# Changing a minibinder against a Chitinophaga MarR family regulator

The target is a MarR family transcriptional regulator from Chitinophaga.

Target sequence: MDNYATASSLRLTISNLYKRLRKQVYSTEGLSLSELSTLSYLFQKEAMFPSELAELVKVKNQSMSQILNNLETGGLITRTQSPEDKRKMSVSITPKAKKMIDKTRHERDEWLAEAIDQTLSREEKKMLTAVLPLLNKIADYK

Starting binder: MSKYEKVKKLASELAHMIYDGDDATDEEIEEAFEALFEAYNELAEENPEEAEEFEPEIKQLVYDYMFN

Modelled complex:
């Protein structure tokens, strides 16, 4: 039993499975790249000014204004007065957007759980579960 | 280097930072995203059809890193 043969097979198997897994993203498919990127920065931070978002996404302020209008029309963002400057409006995500993002975070798990259920026997599922700590142990190798 | 090749190179480098287990900091990855977005938008102004070719790949990078 050759560790090199096992390592090669493991690498290819993980790569193939990951490629299938990463394609399972559905809930944000209707967003443009600029809209998705903007929403992603807002998900990571509580609130941002439109000019900060424009700098991060690398679009002109007028383009960012259009992006934010589209997201607001979709119910995905809201504007609030800045606590530091009441003349400025900061942007944050809405509960609807948080729910949509939470859903997309689980879409890969849902696909994987379905694939496991449809393709593996009860005994094979037990074997798969037992392997997970071994894979984590390998992943922690210095 | 053409704008197309620049986007391709930056997307590939970012993918390695996200997927290939290097120890890039969040700050380094965010800077790489900014560089990629800038190159993408420059390509999109010159040739929108070529830029659209990269859109699914770049969306995947955003999704995998920012929502993970």
């Amino acid at each position: 039993m050759d560790n090199y043969a096992t390592a090669s097979s493991l690498r290819l198997t993980i790569s193939n499975l990951y490629k299938r897994l990463r394609k399972q993203v559905y809930s944000t498919e209707g967003l443009s790249l600029s809209e998705l990127s903007t929403l992603s920065y807002l998900f990571q931070k509580e609130a941002m000014f439109p000019s900060e978002l424009a700098e991060l996404v690398k679009v002109k302020n007028q383009s960012m204004s259009q992006i934010l209008n589209n997201l607001e029309t979709g119910g995905l963002i809201t504007r609030t007065q800045s606590p530091e400057d009441k003349r400025k409006m900061s942007v944050s995500i809405t509960p609807k957007a948080k729910k949509m993002i939470d859903k997309t975070r689980h879409e890969r798990d849902e696909w994987l759980a379905e694939a496991i259920d449809q393709t593996l026997s009860r005994e094979e599922k037990k074997m798969l579960t037992a392997v997970l700590p071994l894979l984590n142990k390998i992943a922690d190798y210095k | 280097m053409s704008k197309y090749e620049k986007v391709k190179k930056l997307a590939s480098e970012l993918a390695h930072m996200i997927y290939d287990g290097d120890d890039a900091t969040d700050e380094e990855i965010e800077e790489a995203f900014e560089a990629l977005f800038e190159a993408y938008n420059e390509l999109a102004e010159e040739n929108p059809e070529e830029a659209e070719e990269f859109e699914p790949e770049i969306k995947q990078l955003v999704y995998d890193y920012m929502f993970n």

All structures and outcomes here are computed predictions, and none has been checked by measurement.

## Trial 1: Lys59Leu

What happens when leucine replaces Lys59 in the binder's third helix?

Prediction: The design ranks far worse than its parent sequence, the best design so far. Lysine hydrogen-bonds to the backbone of target Leu31 and lies against target Ser32, Leu33 and Leu36. Leucine's side chain cannot make that bond, a plausible cause, though this complex is too uncertain for its contacts to be read.

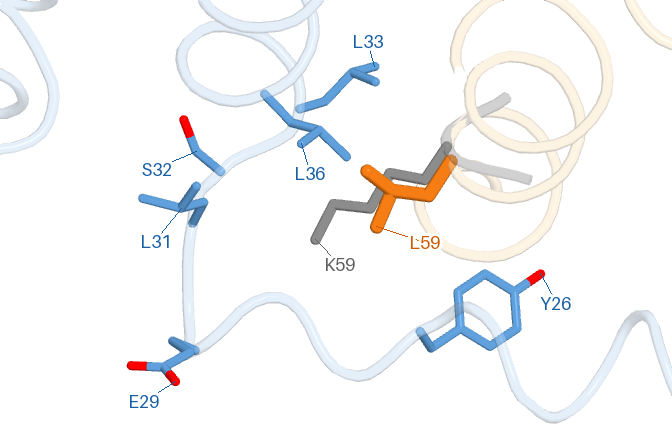
Lys59Leu near target Leu31, Leu33 and Leu36, with the old side chain gray, the new one orange and target residues blue. Only one of the repeated predictions is pictured each time, with dashes for its possible hydrogen bonds; the discussion ignores those that don't recur across predictions.

## Trial 2: Glu38Trp

How does tryptophan fare at position 38, in the binder's second helix?

Prediction: It ranks worse. Both side chains rest against target Lys58, while binder Phe67 loses contact with target Phe43. The large ring finds no new partner and may leave greasy surface exposed.

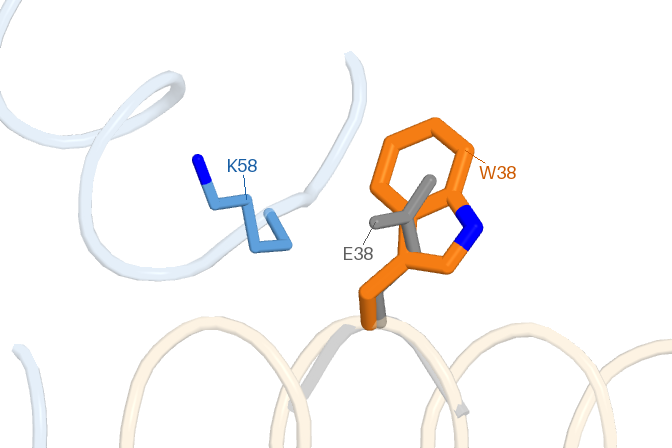
Glu38Trp beside target Lys58.

## Trial 3: Val62Ile

What follows from enlarging Val62 to isoleucine in the binder's third helix?

Prediction: This design ranks better and becomes the parent sequence. Isoleucine keeps valine's contact with target Leu36 and also reaches Ser37, suggesting that the extra carbon fills spare room. Binder Phe67 meanwhile trades target Phe43 for Thr104.

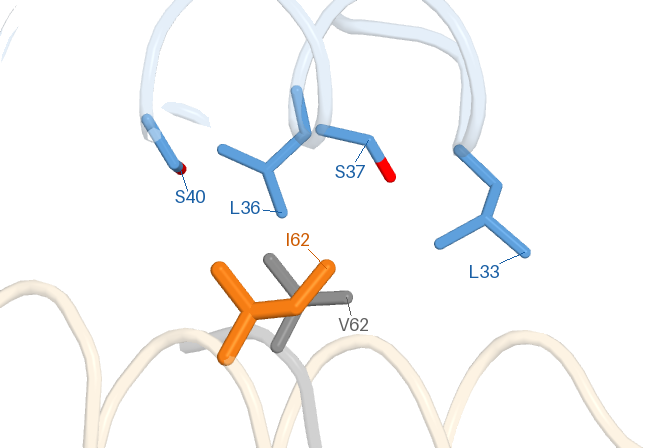
Val62Ile with target Leu33, Leu36, Ser37 and Ser40.

## Trial 4: Tyr63His

How does histidine compare with tyrosine at the neighboring binder position, 63?

Prediction: The two rank about the same, and tyrosine stays. Both touch target Val25, Leu36 and Thr104 and hydrogen-bond to Thr28, so either polar ring appears to serve.

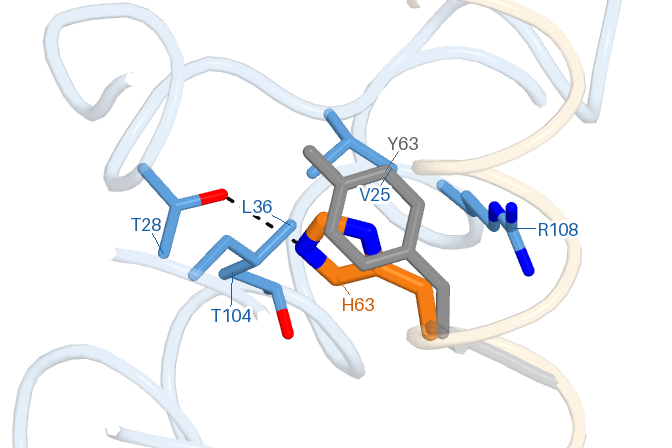
Tyr63His among target Val25, Thr28, Leu36 and Thr104.

## Trial 5: Phe67His

What does histidine do in place of Phe67, at the end of the binder's third helix?

Prediction: The result ranks worse. Phenylalanine nestles against target Leu36, Ser40, Ile101 and Thr104. Histidine hydrogen-bonds to Thr104 and the Ile101 backbone but leaves Leu36 and Ser40. The new bonds apparently do not repay the lost packing.

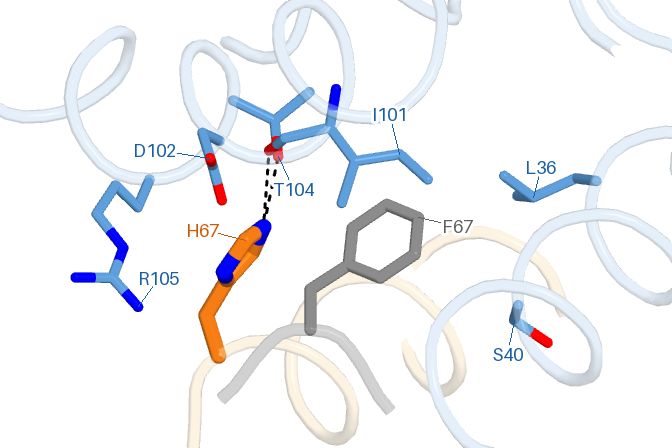
Phe67His among target Leu36, Ser40, Ile101 and Thr104.

## Trial 6: Ile58Gln

How does the design respond to glutamine at position 58 of its third helix?

Prediction: It ranks worse. Either residue touches target Leu33, but a polar amide is probably a poorer partner for leucine than isoleucine's hydrocarbon.

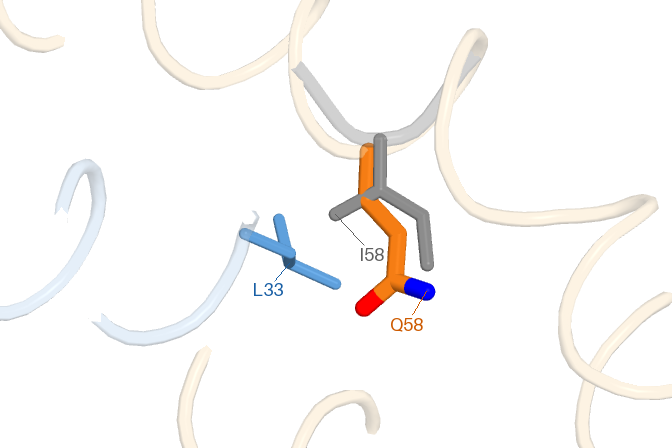
Ile58Gln beside target Leu33.

## Trial 7: Glu30Gln

What happens when Glu30, in the binder's second helix, becomes neutral glutamine?

Prediction: The ranking is essentially unchanged, so glutamate remains. A salt bridge to target Lys45 gives way to packing and a hydrogen bond with target Tyr41, perhaps an even exchange.

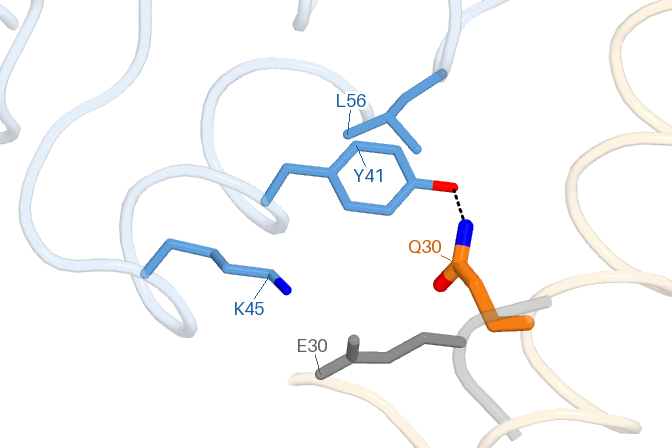
Glu30Gln near target Tyr41, Lys45 and Leu56.

## Trial 8: Gln60Tyr

How does tyrosine fare at position 60 of the binder's third helix?

Prediction: It ranks better and joins Val62Ile in the parent sequence. Glutamine touches target Arg22 and hydrogen-bonds to Arg108. Tyrosine gives up that bond but lies against both Arg22 and Lys23, whose long side chains likely offer a good surface for an aromatic ring.

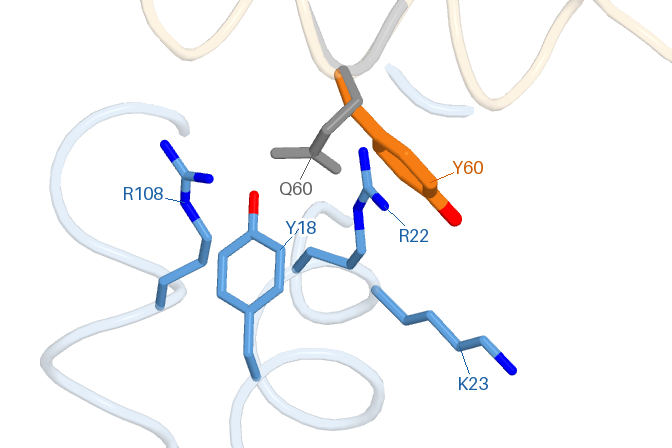
Gln60Tyr with target Arg22, Lys23 and Arg108.

## Trial 9: Ile58Gln

With Tyr60 now in the binder, what does Ile58Gln do?

Prediction: The design ranks far worse. Glutamine still meets target Leu33, and binder Tyr63 gains packing with target Thr28. A polar group against leucine is again the likely problem, though the contacts do not explain the larger drop.

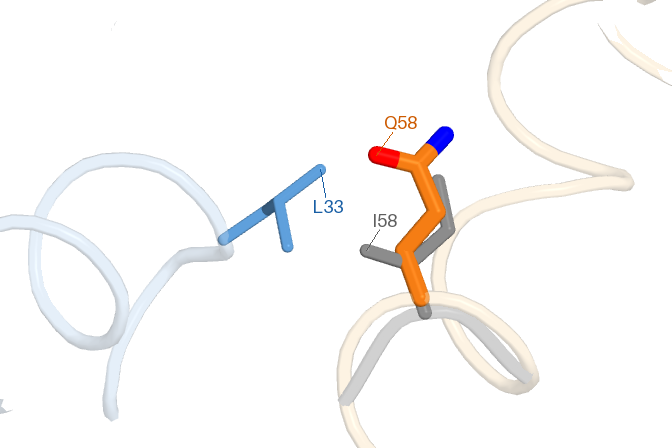
Ile58Gln next to target Leu33.

## Trial 10: Phe37Ile

What comes of exchanging Phe37 for isoleucine in the binder's second helix?

Prediction: This change ranks far worse. The ring spans target Ser37, Tyr41, Val57 and Lys58, whereas isoleucine reaches only Val57. Binder Ile62 also loses target Ser37, and binder Phe67 loses target Thr104. Hydrophobicity alone seems insufficient without the ring's breadth.

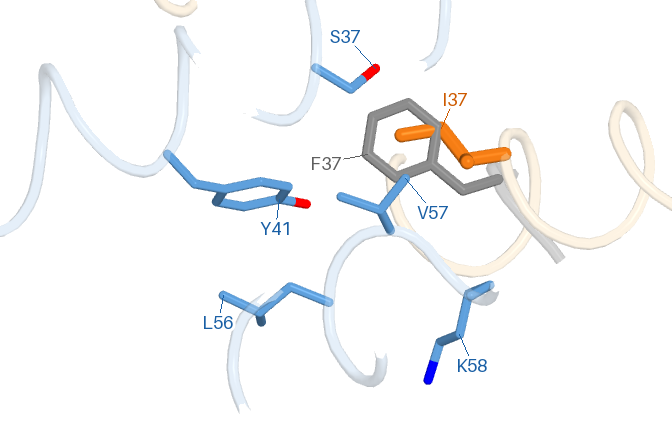
Phe37Ile among target Ser37, Tyr41, Val57 and Lys58.

## Trial 11: Glu38Ile

How does isoleucine compare with glutamate at binder position 38?

Prediction: Isoleucine ranks worse. Contact with target Lys58 persists, but binder Asn41 loses its hydrogen bond to the backbone of target Val57. As with tryptophan, a hydrophobic side chain may be ill suited beside this lysine.

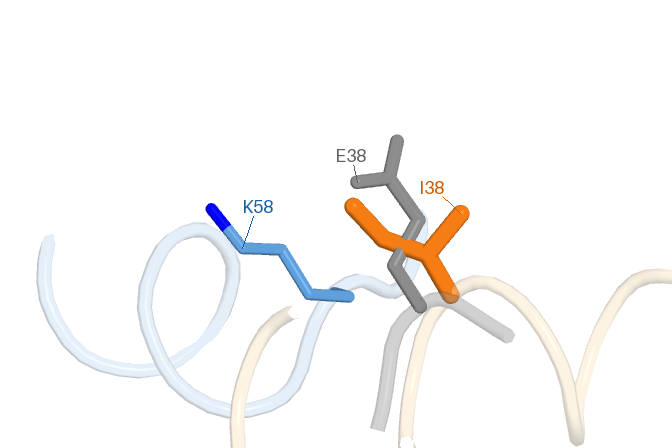
Glu38Ile beside target Lys58.

## Trial 12: Glu34Ala

What happens when Glu34, in the binder's second helix, is trimmed to alanine?

Prediction: The design ranks about level with the parent sequence, which is retained. Glutamate touches target Leu56 and forms a salt bridge with target Lys58, while alanine only grazes them. Those interactions apparently bring little net benefit.

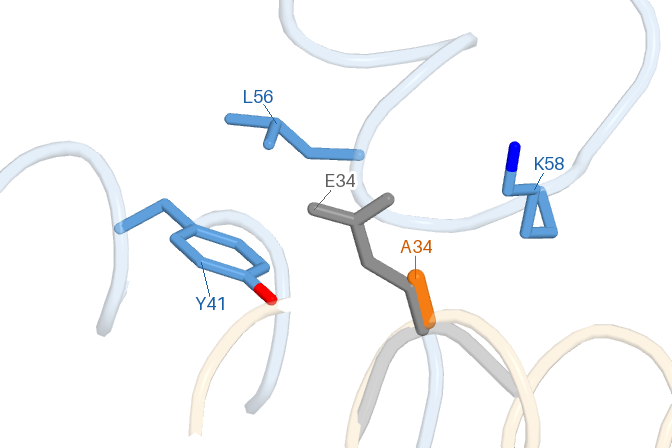
Glu34Ala near target Leu56 and Lys58.

## Trial 13: Glu38Arg

What does reversing the charge at binder position 38 with arginine do?

Prediction: The ranking hardly moves, and glutamate stays. Arginine still rests against target Lys58, despite their like charges. Taken with tryptophan and isoleucine, this suggests that a flexible, polar side chain matters more here than the sign of its charge.

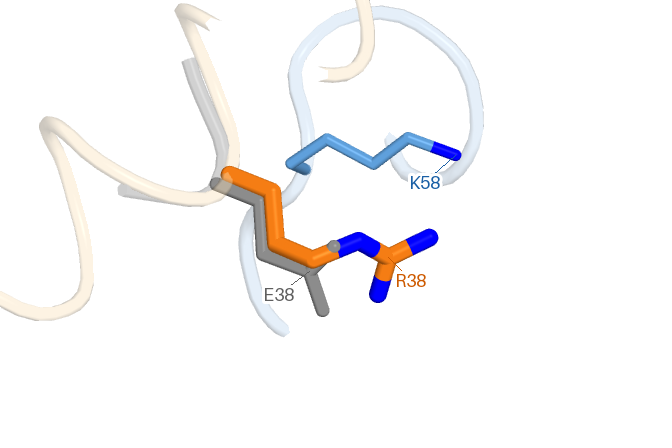
Glu38Arg beside target Lys58.

## Trial 14: Phe33Tyr

How does tyrosine fare in place of Phe33, in the binder's second helix?

Prediction: It ranks worse. Either ring merely brushes target Tyr41, so local contacts do not explain the result. Binder Tyr63 and Phe67 both lose target Thr104, hinting that the added hydroxyl shifts the fit indirectly.

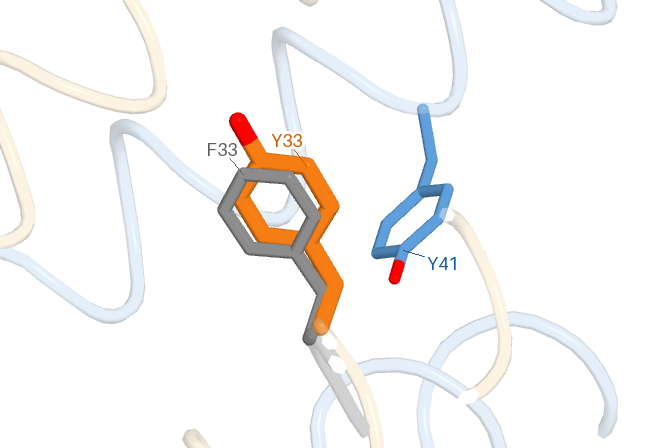
Phe33Tyr near target Tyr41.

## Trial 15: Glu57Tyr

What follows when tyrosine replaces Glu57 in the binder's third helix?

Prediction: The new design ranks worse. Glutamate forms a salt bridge with target Arg22, which tyrosine scarcely reaches. The likely cost is a charge pair lost with little packing in return.

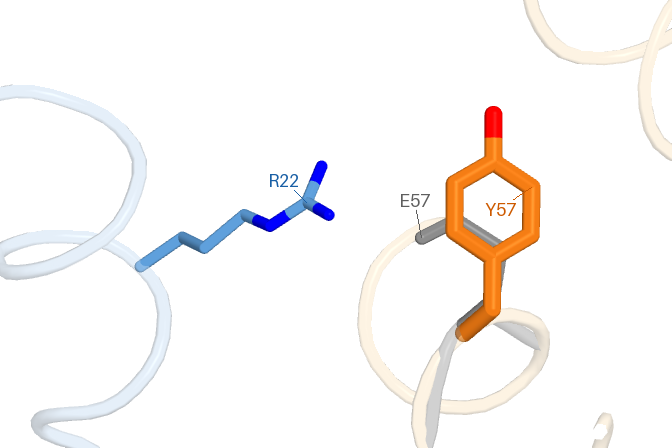
Glu57Tyr near target Arg22.

## Trial 16: Lys59Leu

How does Lys59Leu fare in a binder carrying Tyr60 and Ile62?

Prediction: Once more it ranks far worse. Leucine keeps target Leu36 but loses Leu33 and the bond to the Leu31 backbone. Binder Glu55 also stops packing against target Leu33. Lysine's length and amino tip both appear useful here.

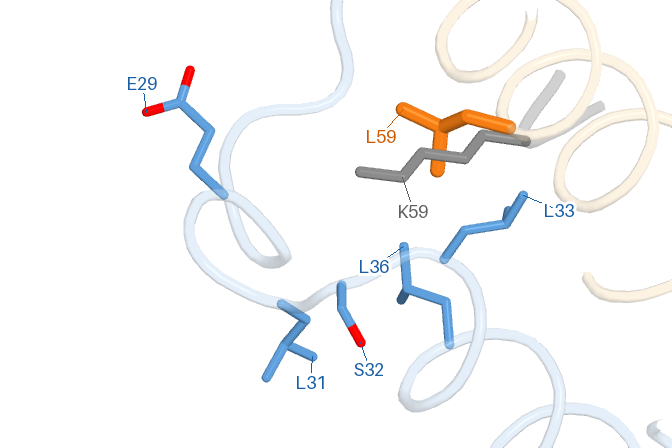
Lys59Leu with target Leu31, Leu33 and Leu36.

## Trial 17: Glu34Lys

What does reversing the charge at binder position 34 with lysine do?

Prediction: The design ranks better, and the change is kept. Lysine still touches target Leu56 and Lys58 but forms its salt bridge with target Glu55 instead of Lys58. Binder Glu30 also gains contact with target Leu56. Since alanine makes little difference, the gain probably comes from these new contacts rather than from removing the acid.

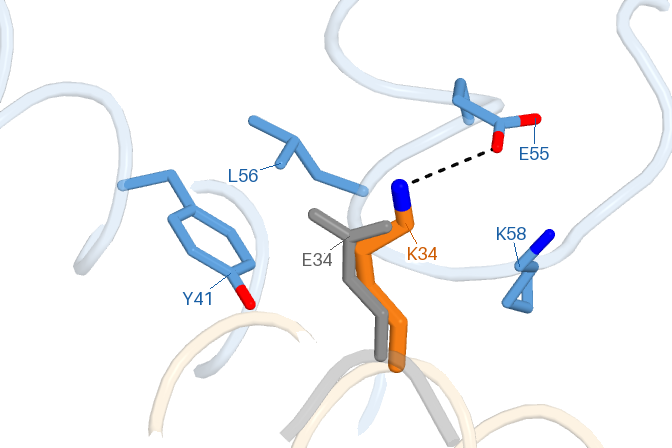
Glu34Lys with target Glu55, Leu56 and Lys58.

## Glu34Lys + Gln60Tyr + Val62Ile

The best design overall carries these three changes. It ranks far better than the start, and its interface is predicted with confidence.

Final binder: MSKYEKVKKLASELAHMIYDGDDATDEEIEEAFKALFEAYNELAEENPEEAEEFEPEIKYLIYDYMFN

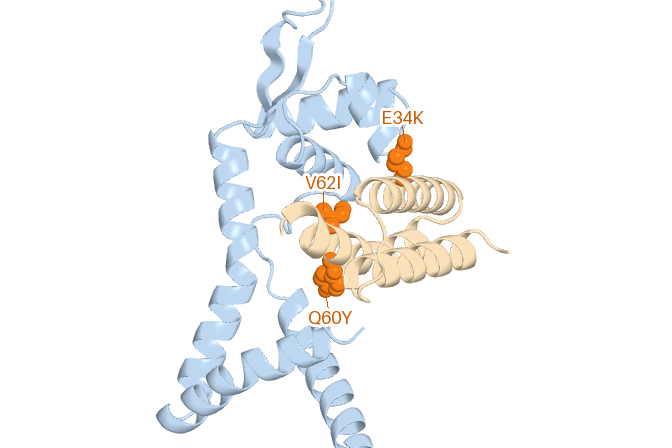
The final complex, with the target pale blue, the binder pale orange and the changed side chains as orange spheres.

## What this target wants from a binder

The predictions favor a hydrophobic center on the binder's second and third helices: a broad ring at 37, isoleucine at 58 against target Leu33, isoleucine at 62 against target Leu36 and Ser37, and phenylalanine at 67. Beside it they favor Lys59, which reaches the target's backbone.

Around that center, they prefer binder Tyr60 along target Arg22 and Lys23, binder Glu57 paired with target Arg22, and binder Lys34 paired with target Glu55. Binder position 63 accepts tyrosine or histidine, 30 glutamate or glutamine, and 38 glutamate or arginine.

In the binder, the predictions disfavor polar replacements at 58 and 67, hydrophobic ones at 38 and 59, isoleucine at 37, and tyrosine at 33 or 57.